Side-chain changes in a minibinder against hydroxymyristoyl-ACP dehydratase

The starting design is a 64-residue minibinder that lays two short strands, two helices and their adjoining loops against hydroxymyristoyl-ACP dehydratase from Bacteroidales.

Target sequence: MSKLVIIRGEDILNLIPQRPPIVMVDKFYGIEDDCSYTGLTVSPDNIFIENNRFKEPGIIEHIAQSAAARVGYICRQNNVPVPLGFIGSVDKMTIHTLPKVGEDLDTEIKIIQEVAEITLISATVKTGDNLIAECRMKIFLKKE

Starting design: RPLFAPNGVLPENMGEYIEALTSVVEGNKDPSEEGVSAYDKLVMTPEEQAIMDRIRDNYIKANQ

Predicted complex (target, then binder):
């Protein structure tokens, strides 16, 4: 089952503040309810590749950028500036296996709670039917 | 109060960001798990936190 990609390529850069060589999301599929969906094709020239595997720091960046992309998408849909975002914490992270070069990551970001400038999210990263990683993350949005 | 990491990173800070993030991940892996990397909470050393704080502050200053 394939999903329709609604934002990809250079247009991803309109959603997130990260820039090459640290861009770890390349597809945005949309938002349904409290969930958003993002993707990444693991490129052989990705800076987080070691021994043909996408390493743990890259997976963390992918999750963080997936959360950022959701915020960016909503802000652009509402014609408001994207606020500066920061990772407050990474909790209960499990990485079951490291993806190989050439695999496609599919990521779900679920909003668990939003209080003031803090958003608690739950993340699930898969390749096909295989669970890659999961965690909880707190995102801080600086609003003016 | 301490923030784990910036979302945006200036080009001149990217190398040290990658290095610091990698160090945090390596330092927090639960050694009792086999075949699975488990992390209760990613905690930075004071040195790692200082690097991340500087990188964050640089980004904020540049984007004011």
């Amino acid at each position: 089952m394939s999903k329709l990609v609604i934002i990809r390529g250079e247009d991803i850069l309109n959603l997130i503040p990260q820039r090459p060589p640290i861009v770890m999301v390349d597809k945005f599929y949309g938002i349904e309810d409290d969930c958003s969906y993002t993707g990444l094709t693991v490129s052989p020239d990705n800076i987080f590749i070691e021994n043909n595997r996408f390493k743990e720091p890259g997976i963390i960046e992918h999750i963080a950028q997936s959360a950022a992309a959701r915020v960016g998408y909503i802000c652009r849909q509402n014609n408001v500036p994207v606020p500066l975002g920061f990772i407050g914490s990474v909790d209960k992270m499990t990485i079951h296996t490291l993806p190989k070069v050439g695999e496609d990551l599919d990521t779900e970001i679920k909003i668990i709670q939003e209080v003031a400038e803090i958003t608690l999210i739950s993340a699930t990263v898969k390749t096909g039917d295989n669970l890659i990683a999961e965690c909880r993350m707190k995102i801080f949005l600086k609003k003016e | 109060r301490p923030l784990f990491a910036p979302n945006g990173v200036l080009p001149e800070n990217m190398g040290e960001y990658i290095e610091a993030l990698t160090s945090v991940v390596e330092g927090n892996k639960d050694p009792s798990e086999e075949g699975v990397s488990a992390y209760d909470k990613l905690v930075m050393t004071p040195e790692e936190q200082a690097i991340m704080d500087r990188i964050r502050d640089n980004y904020i200053k540049a984007n004011q």

The binder's first strand forms backbone hydrogen bonds with target Ile87, while its second strand and the following loop pair with the target between Val90 and Ile95. Its first helix covers a largely nonpolar surface including target Ile22, Phe48 and Pro57, and its second rests on target Leu84 and Phe86. All structures here are predictions, and the shifts in binding are computed from them rather than measured. Residues belong to the binder unless assigned to the target, and the starting design is the first baseline.

1. Phe4His/Ile18Thr/Lys41Tyr. Phe4 lies against target Ile87 and Val90, Ile18 meets target Ile22, Ile47 and Phe48, and Lys41 forms a salt bridge with target Asp91. The variant is predicted to bind far more weakly and is dropped. It cannot be placed reliably, perhaps because two hydrophobic contacts turn polar as a charge pair is removed.

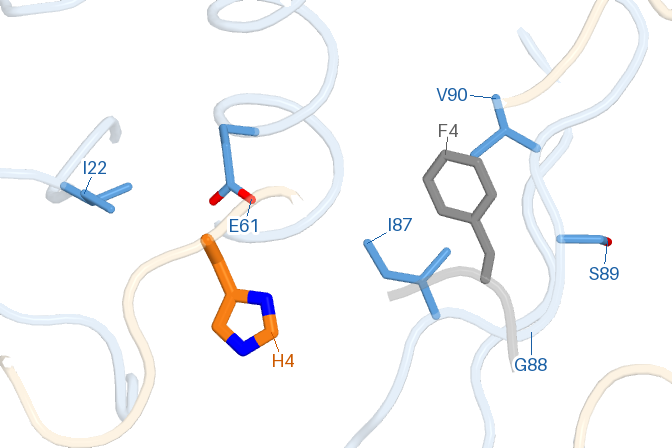
Phe4His overlaid on the baseline pose near target Ile87 and Val90, with the old side chain gray, the new one orange and target residues blue. Only one of the repeated predictions is pictured each time, with dashes for its possible hydrogen bonds; the text follows the consensus of the predictions, so the two can differ.

2. Phe4Gln/Leu42Pro. Phe4 and Leu42 both touch target Val90, and their backbones bond to target Ile87 and Val90, respectively. Predicted binding is much weaker, with no dependable pose. Proline lacks an amide hydrogen and may disrupt the pairing, while glutamine gives up an aromatic surface.

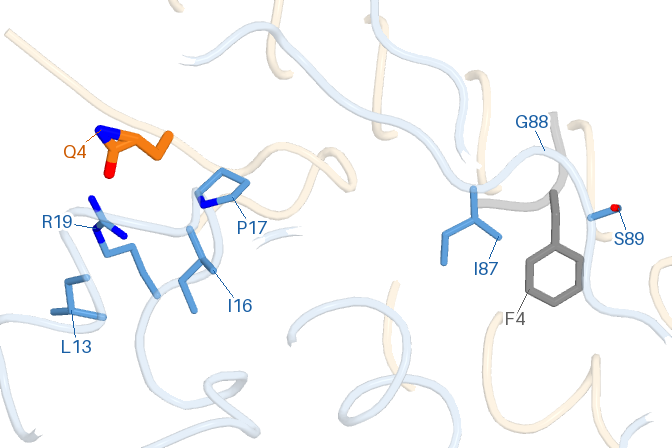
Phe4Gln superposed on the baseline near target Pro17, Arg19 and Ile87.

3. Val25Gln/Lys41Ile. Val25 sits against target Glu56 and Pro57, and Lys41 pairs with target Asp91. This variant is predicted to bind far more weakly, and its position is uncertain. Either the lost positive charge or the longer, polar side chain on the helix could be responsible.

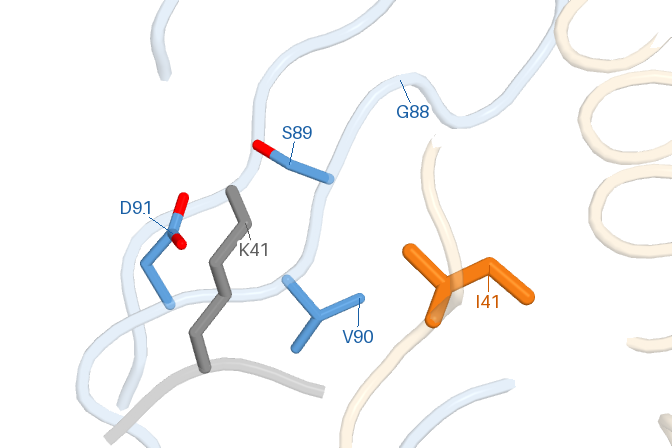
Lys41Ile overlaid on the baseline beside target Val90 and Asp91.

4. Leu21Gln/Val25Leu/Val36Ile. Leu21 and Val25 share target Pro57, while Val36 grazes target Thr94 to His96. The model predicts much weaker binding and finds no convincing arrangement. The surface around target Pro57 may tolerate added polarity or bulk poorly.

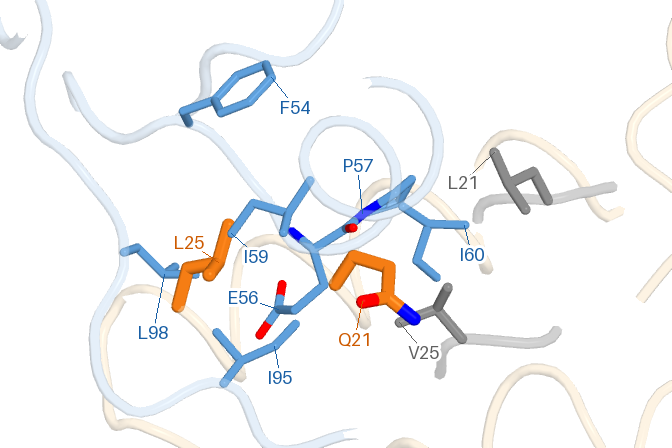
Val25Leu and Leu21Gln in the baseline pose, with target Glu56, Pro57 and Ile60.

5. Met14Gly/Asp40Gln. Met14 covers target Pro20, Pro21 and Ile22, and Asp40 forms a salt bridge with target Lys92. The pair of changes is predicted to weaken binding greatly, leaving the new contacts unknown. Glycine removes packing and may loosen the helix, and neutral glutamine cannot replace the charge.

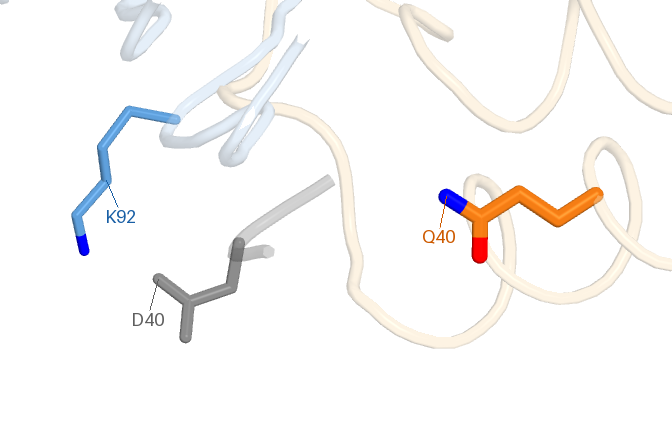
Asp40Gln overlaid on the baseline next to target Lys92.

6. Tyr39Thr/Asp40Glu/Leu42Asn. All three original residues bond to the target backbone, with Tyr39 and Leu42 also packing against target Met93. The variant is expected to bind far more weakly and has no trustworthy pose. Since glutamate preserves the charge, losing two large hydrophobic surfaces is the likelier cause.

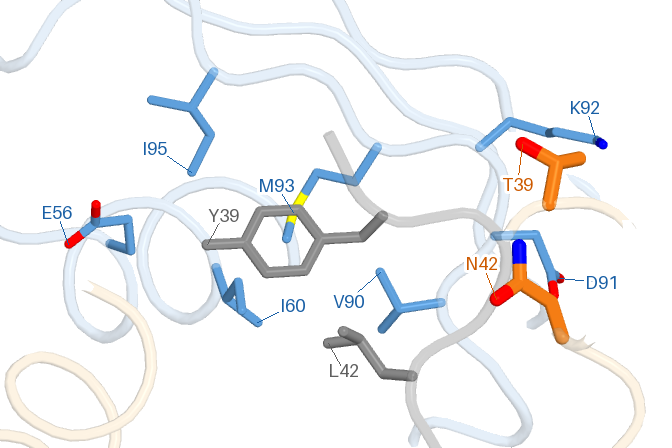
Leu42Asn and Tyr39Thr superposed on the baseline near target Val90, Met93 and Ile95.

7. Leu3Phe/Val25Lys/Ser37Met. Leu3 brushes target Ile87 and Gly88, Val25 meets target Glu56 and Pro57, and the Ser37 backbone bonds to target Ile95. Predicted binding is far weaker, so the starting design remains the baseline. All three replacements are larger and may crowd the interface, though there is no reliable structure to confirm this.

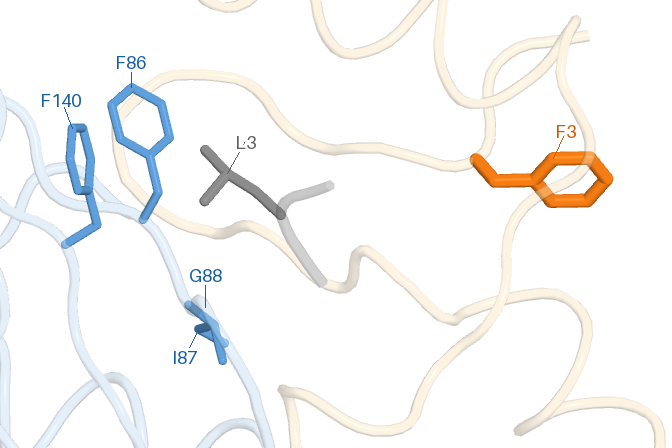
Leu3Phe in the baseline pose, near target Phe86, Ile87 and Phe140.

8. Pro6Met/Ala38Thr. Pro6 makes only glancing contact with target Phe86, as does Ala38 with target Met93 and Thr94. The variant is predicted to bind more tightly and becomes the baseline. Met6 nestles among target Ala67, Ala68, Gly85, Phe86, Ile87 and Ile139. Its backbone bonds to target Gln18 and takes over the bond to target Gly85 from Asn7. Thr38 meets target Thr94, and Leu3 gains target Ile87 and Val90 as Phe4 loses the latter. Filling a nonpolar recess with a flexible side chain plausibly helps, although neither change is tested alone.

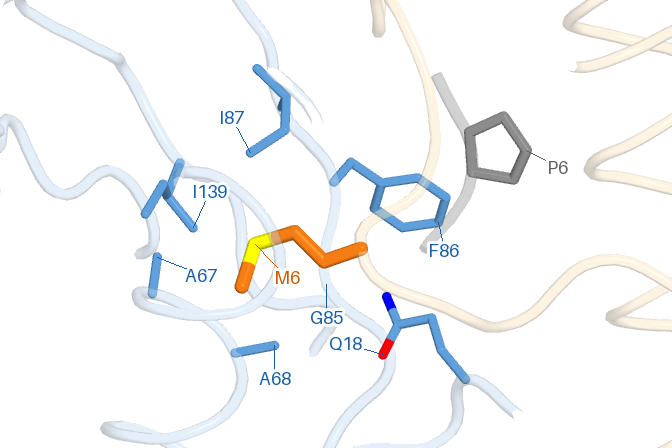
Pro6Met among target Ala68, Gly85, Ile87 and Ile139, with the previous binder overlaid on the new pose.

9. Gly35Asn/Val36Leu/Lys41Asn. Gly35 skims target Ile95 and His96, Val36 rests on that histidine, and Lys41 pairs with target Asp91. Predicted to bind more weakly, the variant is set aside. Asn35 finds no steady partner, Leu36 keeps the histidine contact, and Asn41 hardly reaches the target. The lost salt bridge and reduced packing by Leu3, Val25 and Thr38 probably outweigh a new bridge from Lys29 to target Glu56.

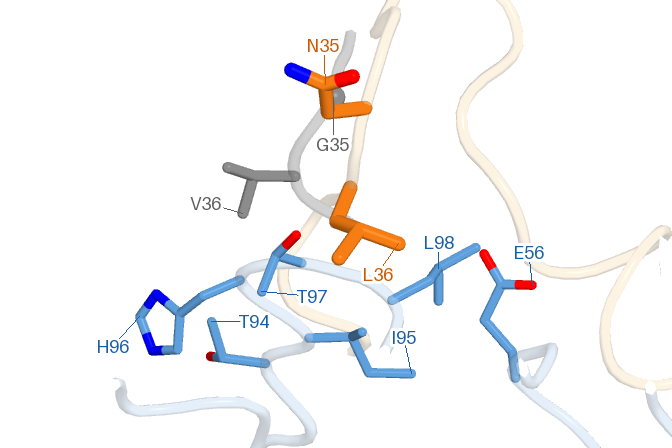
Val36Leu and Gly35Asn near target Thr94, Ile95 and His96.

10. Ala5Gly/Lys29Arg. Ala5 lightly touches target Gly85 and Phe86, and Lys29 has no consistent contact. Predicted binding is about the same, and the baseline stands. Gly5 remains peripheral, Arg29 forms a salt bridge with target Glu56, and Phe4 gains target Ile60. Ser37 loses its hydrogen bond to that glutamate, so gains and losses may cancel.

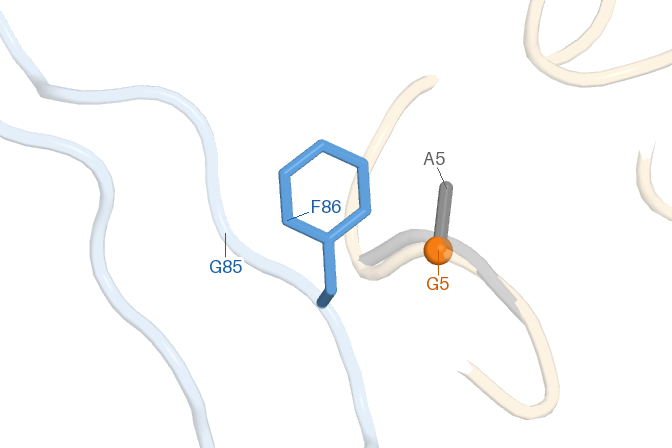
Ala5Gly beside target Gly85 and Phe86.

11. Phe4Val/Met6Ser/Leu42Met. Phe4 packs and pairs with target Ile87, Met6 fills the recess by target Ala68, and Leu42 lies on target Val90 and Met93. The variant is predicted to bind more weakly and is not kept. Val4 and Ser6 retain only faint contacts and lose the backbone bonds. Met42 keeps target Val90 but exchanges target Met93 for Ile60. Shrinking positions 4 and 6 is the likely cost, suggesting that their bulk helps hold the backbone in place.

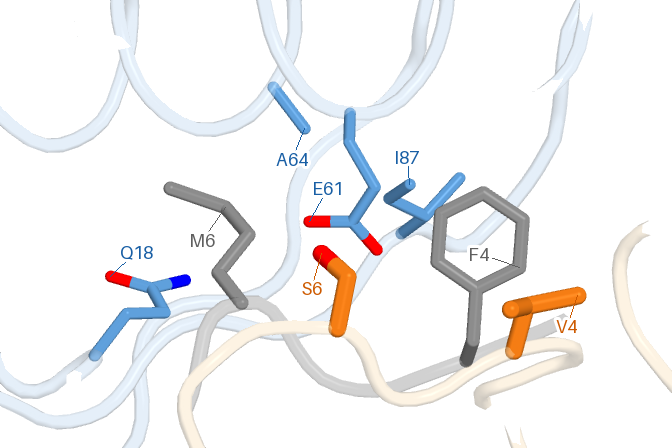
Met6Ser and Phe4Val near target Gln18, Glu61 and Ile87, with the previous binder overlaid on the new pose.

12. Asn7Val/Met14Val/Tyr59Trp. Asn7 contacts target Leu84, Met14 covers target Pro21 and Ile22, and Tyr59 just reaches target Pro17. The model predicts tighter binding, and all three changes enter the baseline. Both valines keep their predecessors' partners, Trp59 settles onto target Pro17, and Val9 gains target Ile22. A better nonpolar match may outweigh the contacts lost by Leu3 with target Ile87 and by Met6 with target Gln18 and Phe86.

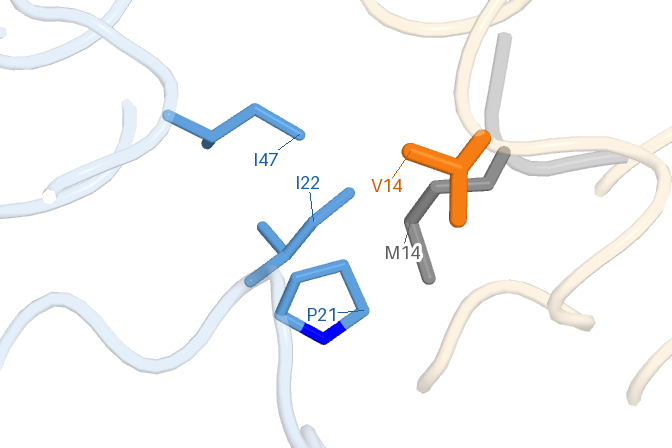
Met14Val with target Pro21, Ile22 and Ile47.

13. Val36Gln/Tyr39Asn. Val36 leans on target His96, while Tyr39 covers target Met93 and Ile95 and makes backbone bonds to target Lys92 and Met93. This variant is predicted to bind more weakly and is dropped. Both new residues make only marginal contact, and the backbone bonds at positions 37 and 39 disappear. As at the first strand, side-chain packing appears to support backbone pairing.

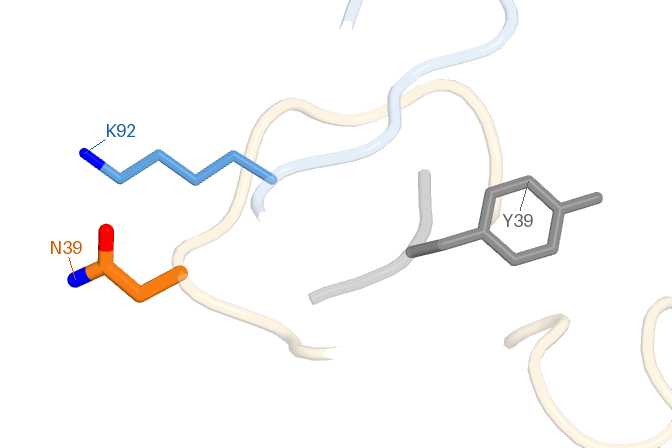
Tyr39Asn near target Lys92, with the previous binder overlaid on the new pose.

14. Ala5Gly/Asp57Glu. Ala5 now rests against target Phe86, and Asp57 has no stable target partner. Predicted binding is essentially unchanged, and neither change is retained. Gly5 touches the target only lightly, and Glu57 still lacks a partner. New packing by Arg56 against target Phe86 may compensate for the missing methyl group.

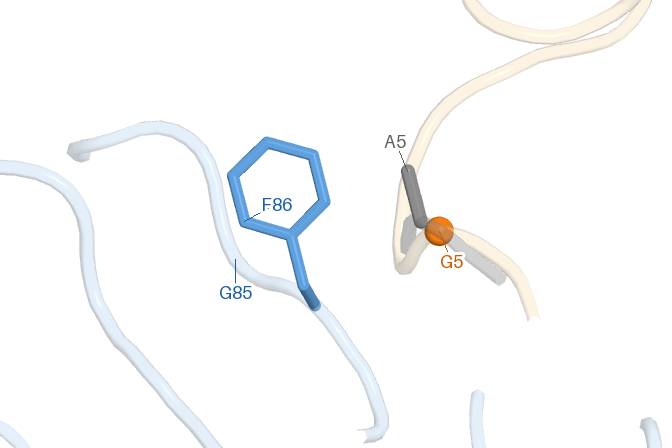
Ala5Gly next to target Gly85 and Phe86.

15. Val14Met/Ser23Glu. Val14 sits on target Pro21 and Ile22, while Ser23 makes no lasting contact. The variant is predicted to bind more weakly, so the baseline holds. Met14 keeps the same partners and Glu23 gains none, but Val9 loses target Ile22. The longer methionine may hinder that neighboring contact.

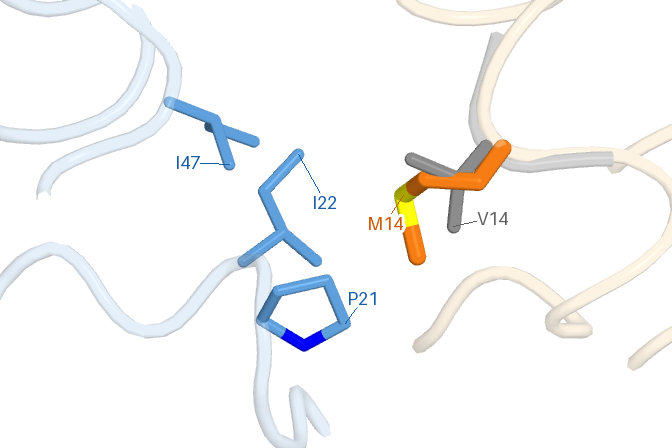
Val14Met with target Pro21, Ile22 and Ile47.

16. Val14Met/Thr22Ile. Val14 contacts target Pro21 and Ile22, and Thr22 meets target Pro57. Predicted binding is weaker, and the variant is not adopted. Both replacements keep these partners, and Leu21, Val25 and Ser37 add contacts, yet Val9 again loses target Ile22. This recurrence points to methionine as the cause, although position 14 is never changed alone.

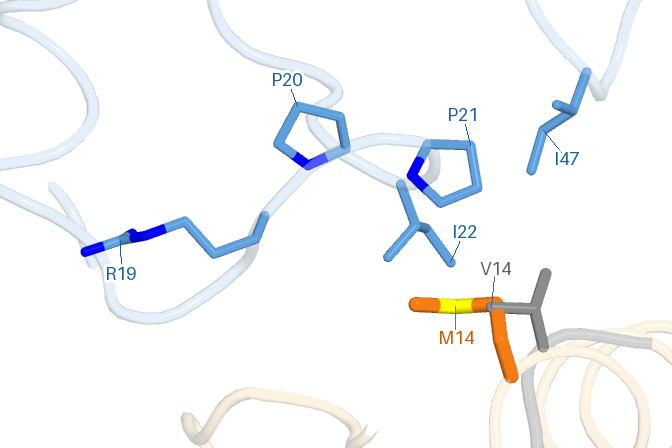
Val14Met near target Pro20, Pro21 and Ile22.

The best design is variant 12, which carries Pro6Met/Asn7Val/Met14Val/Ala38Thr/Tyr59Trp. It is predicted to bind more tightly than the start, with a confidently modelled interface.

Final design: RPLFAMVGVLPENVGEYIEALTSVVEGNKDPSEEGVSTYDKLVMTPEEQAIMDRIRDNWIKANQ

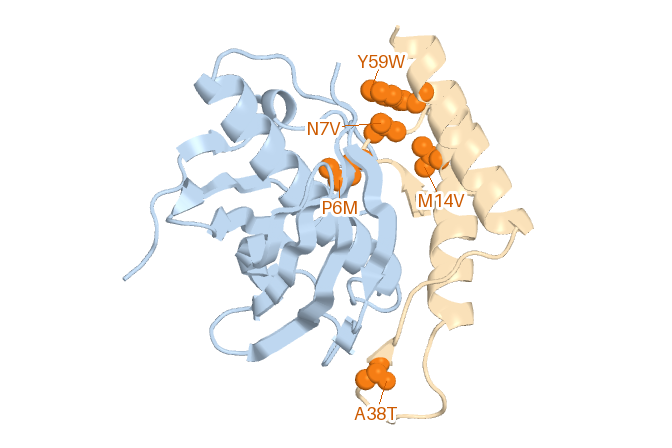
The final complex, with the target pale blue, the binder pale orange and side chains that differ from the start as orange spheres.

The predictions favor backbone pairing along the target from Gly85 to Ile95, supported by large hydrophobic side chains: Phe4 on target Ile87, Met6 by target Ala68, and Tyr39 and Leu42 around target Met93. Asp40 and Lys41 supply complementary charges for target Lys92 and Asp91. On the first helix, the favored design keeps nonpolar Ile18, Leu21 and Val25, with compact Val14 apparently leaving room for Val9. Val7, Thr38 and Trp59 provide further packing, though their separate contributions are unresolved, and positions 5, 29 and 57 tolerate the modest changes tried. The predictions argue against making the hydrophobic anchors small and polar, removing the charge pairs, enlarging position 25 or placing proline at position 42, with the caution that each was tested only alongside other changes.